# Shaping an antibody against a Nocardia DUF397 protein

The target is a DUF397 domain-containing protein from Nocardia, possibly just one domain of it. The binder is an antibody Fv.

Target sequence: MAVYDVPASNGKKRENRFAFRHSGKVYSIPKTPYLSGKASKFIKDNQEDTSHANLTRGIIEIECPTAADAVWEMDDEQIVNIAEAWFEASGFSAGESEGSSDS

Starting binder: VH: QVQLQESGPGLVKPSETLSLTCTVSGFLDLFDEFSWIRQPPGKGLEWIGYISLNGKTRFHSPLKSRVTISVDTSKNQFSLKLSSVTAADTAVYYCAKSGWIFLGNRYISRGFDYWGQGTLVTVSS VL: DIQMTQSPSSLSASVGDRVTITCRASENIYDNLAWYQQKQGKAPKLLLYAADNLEDGVPSRFSGSGSGTDYTLTISSLQPEDFATYFCQHGDFRGFTFGQGTKLEIK

Structure prediction before any mutation:
């Protein structure tokens, strides 16, 4: 019986990550196309019943557990600003580097 | 559930400033974006600009120099000021809410899912 | 600003016909496209968002397709209540732009 080896996630590549700084520390999460299955399930289960700020906090905690204290220290406006930057970076980068990797 | 209602004068003299208010009711999110959109009689829709509840703005480039959009979060109101109006600014003015949703892992525009009823503003001597 | 070019500007069709309206963006809009129906004297009503996602309460005869710069609204079997003007609209963090509209008349 052959065992298929799952390739490493492209979400770990530096160009597919989004980074932010809070209180001198840098945190990183995948850009949205590269979110983990846990984050995707969290979004599916919660996005209709949770504010955008709290949805964002939950996603960041899943993808970067060391950021948990930071995202709950920040107010909602700070979190919304992070989310805006993250979504903007994510919406225009997906798929553009994939064509070059064929060579 | 969100509801929006436009208010303001229906008649404005040329060269003066058009001023409208949109009152929003229902549950609001700081990430929500509230737009002004206009429609001259018999013509299409033109997006004027938006403001978020935290005060971030973006405007349709040709109108940008004449447009101010502001928010009063204590009253759940946002307003439009359009300066130096001419007859070309005669239109029905709408306020509308747009939002964002994850579809799978893509975060994408939900469109304008809530609209006010619209208010006609006539620019006339 | 992104420009949206919609065609045709008007058309006439019979009840039961398949109707197609197209919308072209000046650059890739990554499926950030919505379609609206507007009846005379009323605010626009959202039909579809994200190119092909049907808004709740909209009949299944409405569908959307396309990607990149080229998008299409289809009404598979035209009904009398579908007499209206239709708009496509791009919207993302860069702002919002409407197509010029398509007036649909039913013969």
């Amino acid at each position: 019986m052959a065992v298929y080896d799952v390739p490493a996630s492209n979400g770990k590549k530096r160009e597919n990550r989004f980074a932010f700084r809070h209180s001198g520390k840098v945190y990183s999460i995948p850009k949205t196309p590269y979110l983990s299955g846990k984050a995707s399930k969290f979004i599916k289960d919660n996005q209709e019943d949770t504010s955008h700020a709290n949805l964002t906090r939950g996603i960041i905690e899943i993808e970067c557990p060391t950021a948990a204290d930071a995202v709950w220290e920040m107010d909602d406006e700070q979190i919304v600003n992070i989310a805006e930057a993250w979504f903007e970076a994510s919406g225009f980068s997906a798929g553009e580097s994939e064509g070059s990797s064929d060579s | 559930q969100v509801q929006l209602q436009e208010s303001g004068p229906g008649l404005v003299k040329p060269s003066e400033t058009l001023s409208l208010t949109c009152t929003v009711s229902g549950f609001l999110d700081l990430f929500d974006e509230f737009s002004w959109i206009r429609q001259p009689p018999g013509k299409g829709l033109e997006w004027i600009g938006y403001i978020s509840l935290n005060g971030k703005t973006r405007f349709h480039s040709p109108l940008k120099s004449r447009v101010t959009i502001s928010v009063d979060t204590s009253k759940n109101q946002f307003s439009l000021k359009l300066s130096s109006v001419t007859a070309a600014d005669t239109a029905v003015y709408y306020c509308a809410k747009s939002g964002w949703i994850f579809l799978g892992n893509r975060y994408i525009s939900r469109g304008f899912d809530y609209w006010g009823q619209g208010t006609l503003v006539t620019v006339s001597s | 600003d992104i420009q949206m070019t919609q065609s045709p500007s008007s058309l006439s069709a019979s009840v039961g016909d398949r109707v197609t309206i197209t919308c072209r963006a000046s650059e890739n809009i990554y499926d950030n496209l919505a379609w609206y129906q507007q009846k005379q004297g009323k605010a626009p009503k959202l039909l579809l968002y994200a190119a092909d996602n049907l808004e709740d309460g909209v009949p299944s005869r409405f569908s959307g397709s396309g990607s990149g710069t080229d998008y299409t609204l289809t009404i598979s079997s035209l009904q009398p209540e579908d007499f209206a003007t239709y708009f496509c609209q791009h919207g993302d963090f860069r702002g919002f732009t409407f197509g010029q509209g398509t007036k649909l008349e039913i013969k």

The site is mostly helical, combining hydrophobic residues such as I43, I59, V80 and F87 with polar ones such as S40, H52, D76 and E84. Loops contribute T32, P33, L35, Q47 and F92.

Binder residues carry the prefix H: (heavy chain) or L: (light chain), numbered sequentially along each chain; target residues have no prefix. Each design is built on the current lead and compared with it. Every structure and binding effect here, however plausible, is computed rather than measured.

## Design 1

Does H:F102→N + L:D92→V enhance binding to the target?

Result: No, predicted binding falls sharply, and the starting binder stays the lead. H:F102, in CDR-H3, rests among T32, I43, L55, I59 and F87, while L:D92, in CDR-L3, only grazes F92. The variant cannot be placed reliably. A small polar asparagine probably suits that hydrophobic pocket poorly, though the substitutions are not tested separately.

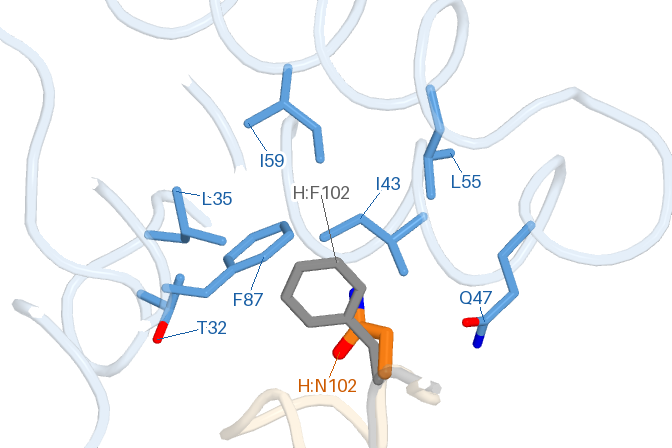
H:F102→N laid onto the earlier pose near I43, L55, I59 and F87, with the old side chain gray, the new one orange and target residues blue. Only one of the repeated predictions is pictured each time, with dashes for its possible hydrogen bonds; some don't hold up in repeat predictions, and the text doesn't count them.

## Design 2

What effect does H:F102→W have on affinity?

Result: Predicted affinity increases, and this becomes the current lead. Tryptophan keeps the backbone hydrogen bond to Q47 and most of phenylalanine's neighbors, giving up L55 but adding packing against L35, Q47 and W86. The larger ring system seems to fill the pocket better, even though H:D29 loses a hydrogen bond to H52.

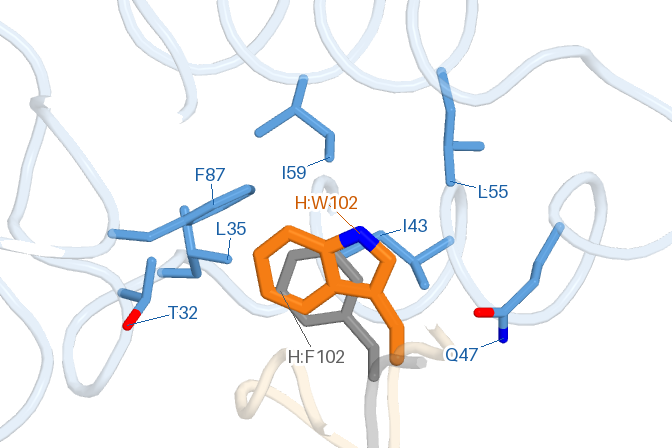
H:F102→W among T32, L35, I43, Q47, I59 and F87.

## Design 3

Which way does affinity move with H:L30→S?

Result: Upward, in the prediction, so serine is carried forward. The CDR-H1 leucine lies against D76 and V80, whereas serine only brushes these and A53. L:R94 also loses contact with F92. The contacts do not explain the gain; perhaps a small polar residue is more comfortable beside acidic D76.

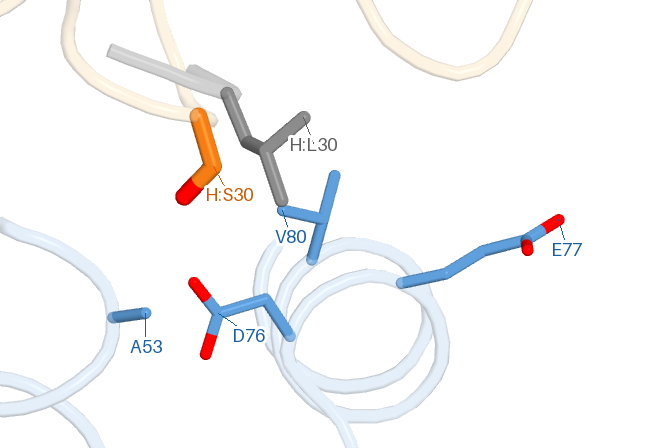
H:L30→S beside A53, D76, E77 and V80.

## Design 4

Does H:F31→L weaken or strengthen binding?

Result: It greatly weakens predicted binding and is dropped. In CDR-H1, phenylalanine spans H52, A53, V80 and A83; leucine reaches only H52 and V80. H:Y107 also loses its hydrogen bond to H52, although H:D29 regains one. Hydrophobicity alone appears insufficient here, with the ring's breadth and shape also mattering.

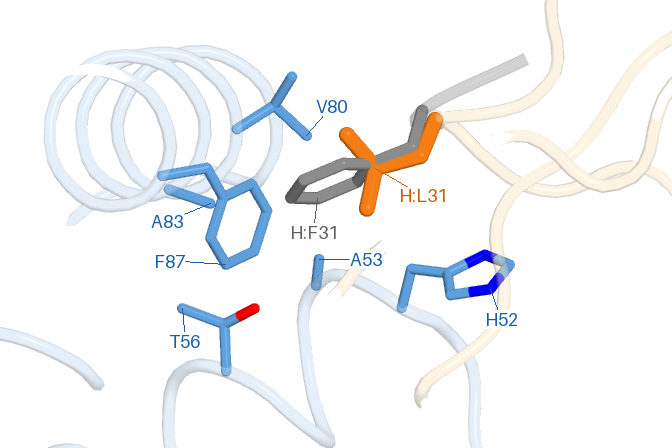
H:F31→L near H52, A53, V80 and A83.

## Design 5

If we introduce H:N54→S + H:W102→R, should we expect improvement?

Result: No, expect a steep decline; the lead is unchanged. Beforehand, H:N54 in CDR-H2 touches E77 and H:W102 fills its pocket. Afterward, no dependable binding arrangement emerges. Burying a charge among I43, I59 and F87 is the likelier problem, but serine may contribute.

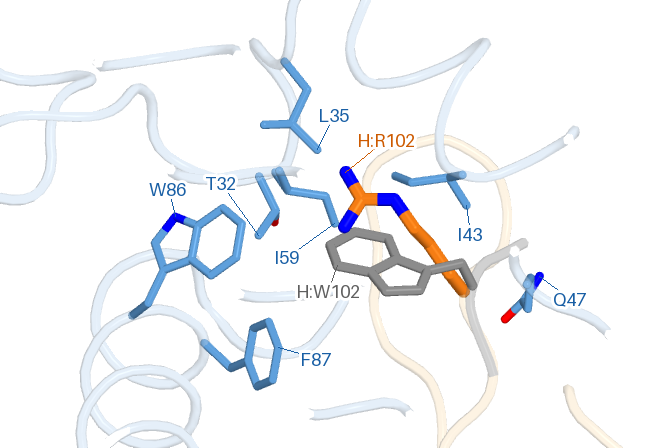
H:W102→R laid onto the earlier pose among L35, I43, I59, W86 and F87.

## Design 6

Does L:Y30→F + L:F93→L enhance binding?

Result: No, predicted binding is essentially unaltered, and neither substitution is kept. In CDR-L1, tyrosine touches G95, while phenylalanine finds no lasting partner. In CDR-L3, leucine keeps the contact with F92 and trades E88 for F87. These light-chain positions seem fairly tolerant, unless opposing effects cancel.

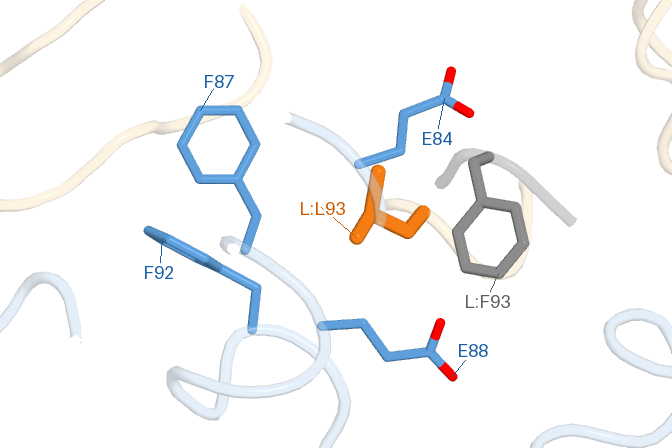
L:F93→L near F87, E88 and F92.

## Design 7

How does H:Y107→Q affect affinity?

Result: Predicted affinity decreases, so tyrosine stays. This CDR-H3 residue hydrogen-bonds to H52 and lies against both H52 and F87. Glutamine preserves the H52 interactions but misses F87, and H:W102 loses packing against Q47 and F87. The hydrogen bond alone seems unable to replace an aromatic ring bridging those target residues.

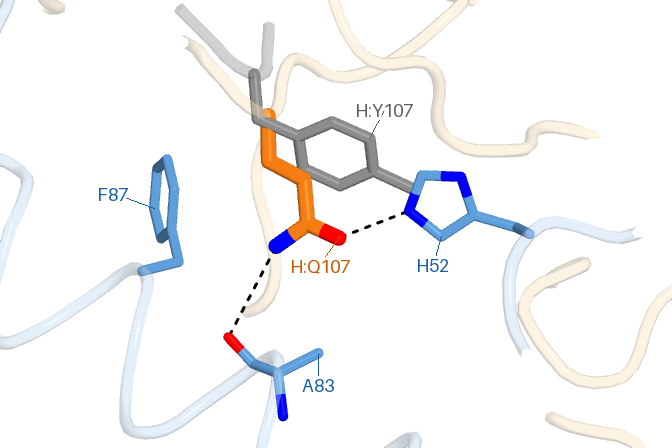
H:Y107→Q beside H52, A83 and F87.

## Design 8

In which direction does H:D29→L move affinity?

Result: Far downward, as modelled, and the lead stands. The CDR-H1 aspartate sits against H52 and hydrogen-bonds to its backbone. With leucine, the complex has no trustworthy predicted arrangement. Leucine's side chain cannot accept a hydrogen bond, which suggests that this polar link helps position the binder.

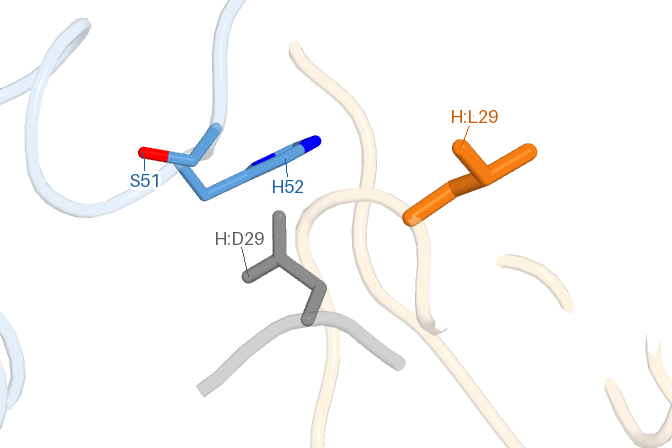
H:D29→L laid onto the earlier pose beside S51 and H52.

## Design 9

Does H:F31→I + H:N105→S weaken or strengthen binding?

Result: It weakens predicted binding severely, and both are discarded. Isoleucine retains only H52 from phenylalanine's broad patch. In CDR-H3, H:N105 hydrogen-bonds to S40 and the backbone of P33, but the shorter serine merely skims them and T32. Either loss could matter, and the first echoes design 4.

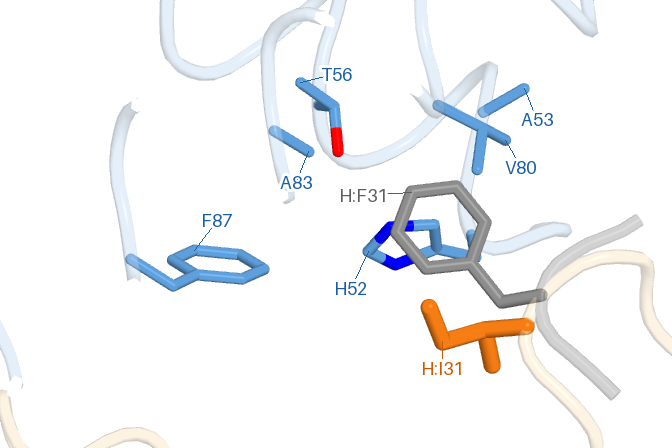
H:F31→I near H52, A53, V80 and A83.

## Design 10

Should we expect H:N105→I to improve the binder?

Result: No, expect a decline, so asparagine remains. Isoleucine touches P33 and L35 but forms neither the hydrogen bond to S40 nor the one to the P33 backbone. Added hydrophobic contact apparently fails to repay the loss of those polar links.

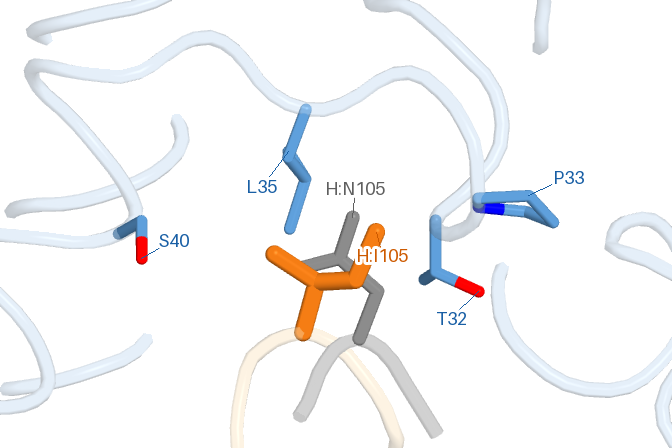
H:N105→I near T32, P33, L35 and S40.

## Design 11

Does H:N54→G + L:Y30→M enhance binding?

Result: Yes, it enhances predicted binding, and both enter the current lead. Glycine largely gives up asparagine's contact with E77, while methionine touches G95 as tyrosine does. Elsewhere, H:S30 settles against D76, H:K56 against E84 and L:R94 against F92. The gain may come from this closer overall fit, and neither substitution can be credited alone.

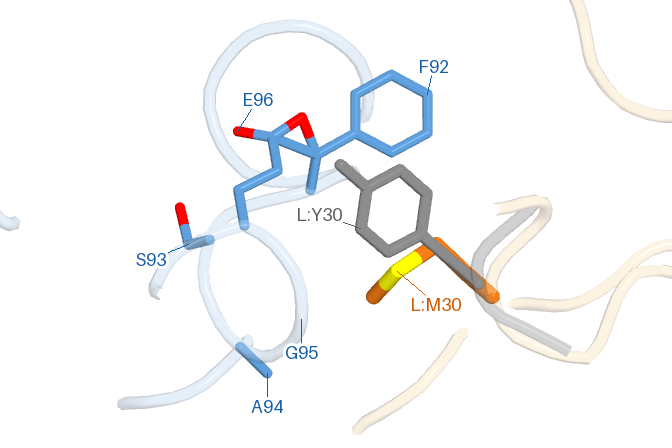
L:Y30→M near F92, G95 and E96.

## Design 12

What does H:E33→R + H:I108→L do to affinity?

Result: Predicted affinity increases, making this the current lead. In CDR-H1, H:E33 holds a negative charge near E84; arginine replaces that likely repulsion with a salt bridge. Neither isoleucine nor leucine at H:108, in CDR-H3, touches the target consistently. L:F93 moves from E88 to F87, and H:W100 loses its backbone hydrogen bond to H52. Charge reversal is the natural explanation, although it is not tested alone.

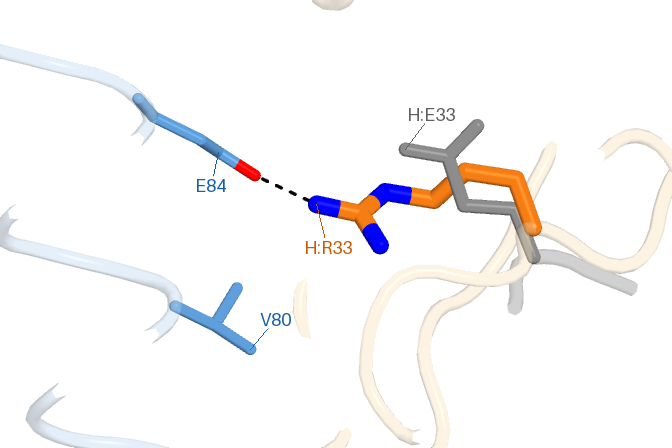
H:E33→R beside V80 and E84.

## Design 13

Which way does H:Y107→A send affinity?

Result: Downward, by prediction, and tyrosine is retained. Alanine still touches F87 but loses both the packing and the hydrogen bond with H52. The binder shifts, and new bonds to H52 from H:D29 and H:W100 apparently do not compensate. Together with design 7, this suggests the position needs to engage H52 and F87 at once.

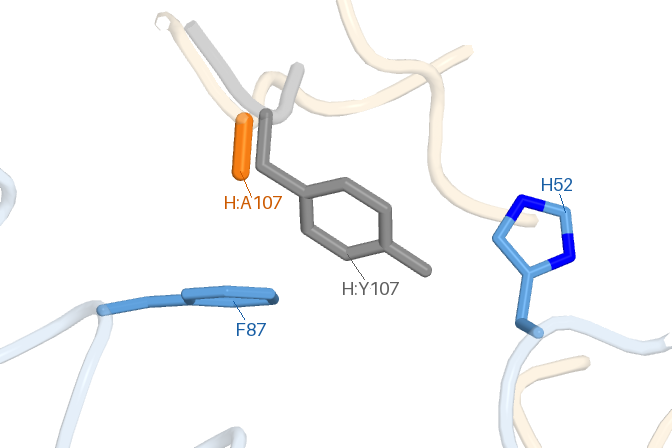
H:Y107→A beside H52 and F87.

## Design 14

Does H:D29→W + H:F31→W weaken or strengthen binding?

Result: It weakens modelled binding drastically, and neither is kept. H:W29 has no stable partner, forfeiting aspartate's bond to the H52 backbone. H:W31 picks up S51 but leaves I79 and A83, which phenylalanine reaches in the current lead. As the binder shifts, H:S30 loses a hydrogen bond to D76 and H:W102 lets go of Q47. Crowding is plausible, but losing aspartate could suffice, as design 8 suggests.

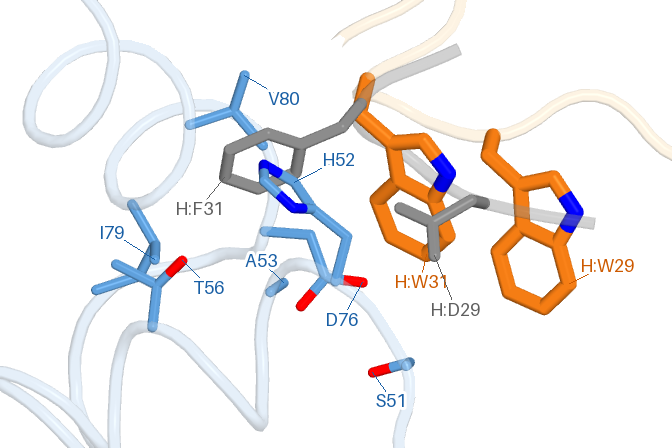
H:D29→W + H:F31→W near S51, H52, A53, I79 and V80.

## Design 15

If we introduce H:W102→F + H:N105→R, should the binder improve?

Result: No, expect a large decline; the lead holds. Phenylalanine regains L55 but loses packing against T32, L35, Q47 and W86. Arginine keeps the L35 contact and S40 hydrogen bond that asparagine makes in this lead, adding contact with P33 and a bond to the L35 backbone. Design 2 suggests that giving up tryptophan is costly, while arginine's own effect remains unknown.

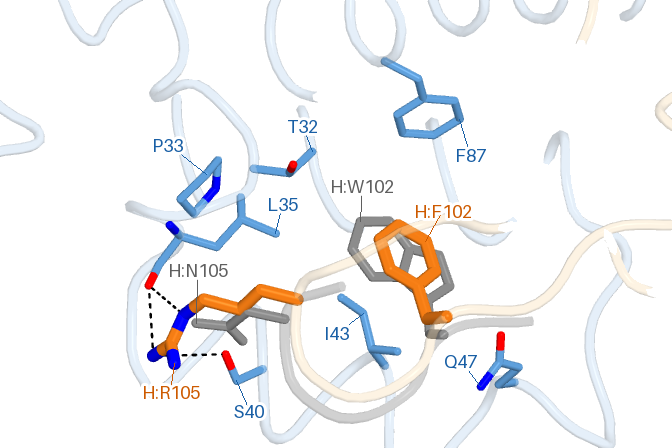
H:W102→F + H:N105→R near P33, L35, S40, I43 and F87.

## Design 16

Does H:I101→R enhance binding?

Result: No, predicted binding is about the same, so isoleucine stays. This CDR-H3 residue only grazes Q47 and H52, whereas arginine lies along Q47 and forms a salt bridge with E48. The new contacts bring no clear benefit, perhaps because pairing the charges barely offsets their lost interactions with water.

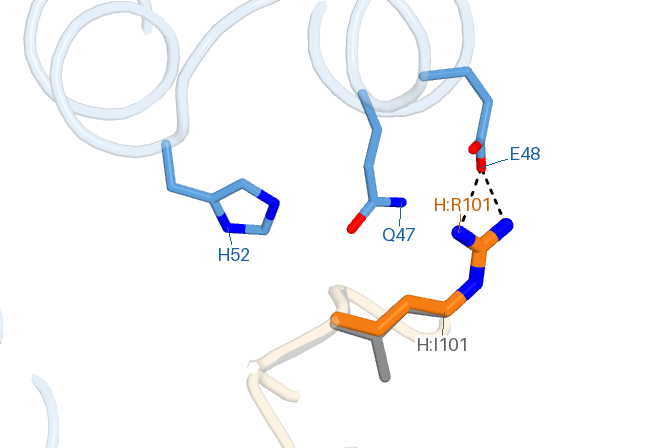
H:I101→R near Q47, E48 and H52.

## Design 17

What effect does H:G54→S + H:W102→Y have on affinity?

Result: Predicted affinity decreases steeply, and both are dropped. Serine meets E77 more fully than glycine. Tyrosine keeps the backbone bond to Q47 and gains L55 but misses T32, L35 and W86. The binder shifts, and L:R94 leaves F92. Poorer pocket filling would fit the other results at H:102, though serine's share is unresolved.

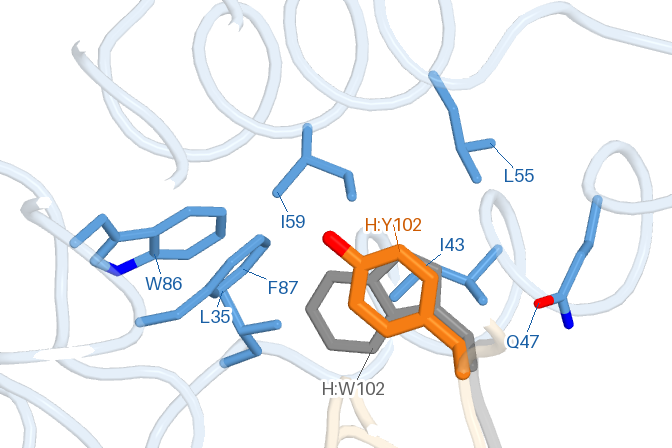
H:W102→Y among L35, I43, Q47, I59, W86 and F87.

## The final design

Design 12 is the best overall, with a confidently modelled interface and much better predicted binding than the start. It carries H:L30→S + H:E33→R + H:N54→G + H:F102→W + H:I108→L + L:Y30→M.

Final binder: VH: QVQLQESGPGLVKPSETLSLTCTVSGFLDSFDRFSWIRQPPGKGLEWIGYISLGGKTRFHSPLKSRVTISVDTSKNQFSLKLSSVTAADTAVYYCAKSGWIWLGNRYLSRGFDYWGQGTLVTVSS VL: DIQMTQSPSSLSASVGDRVTITCRASENIMDNLAWYQQKQGKAPKLLLYAADNLEDGVPSRFSGSGSGTDYTLTISSLQPEDFATYFCQHGDFRGFTFGQGTKLEIK

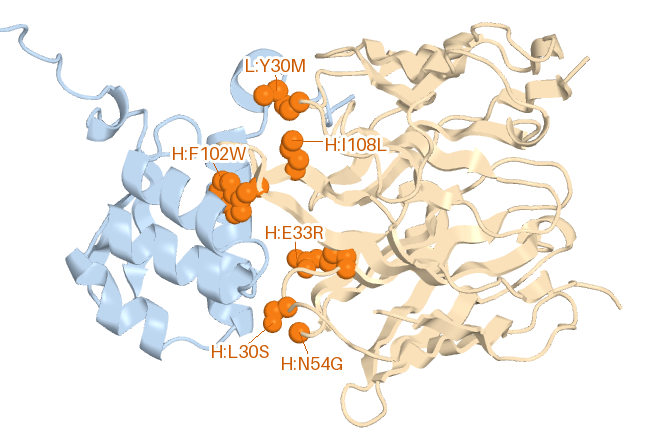
The whole final complex, with the target pale blue, the binder pale orange and side chains that differ from the start as orange spheres.

## What this target wants

The predictions favor aromatic anchors of particular shapes: tryptophan at H:102 in the pocket around L35, I43, I59, W86 and F87; phenylalanine at H:31 across H52, A53, I79, V80 and A83; and tyrosine at H:107 bridging H52 and F87.

Around these, they favor short polar side chains: H:D29 for the H52 backbone, H:S30 beside D76 and H:N105 for S40. Positive charge appears to suit E84, which pairs with H:R33 and H:K56. L:F93 and L:R94 complete the interface around F87 and F92, with L:93 apparently less demanding.

The predictions argue against smaller or charged residues at H:102, aliphatic replacements at H:31, losing the ring at H:107, and hydrophobic replacements at H:29 or H:105. A negative charge facing E84 is probably best avoided too, while an extra salt bridge, such as the one to E48, need not improve predicted binding.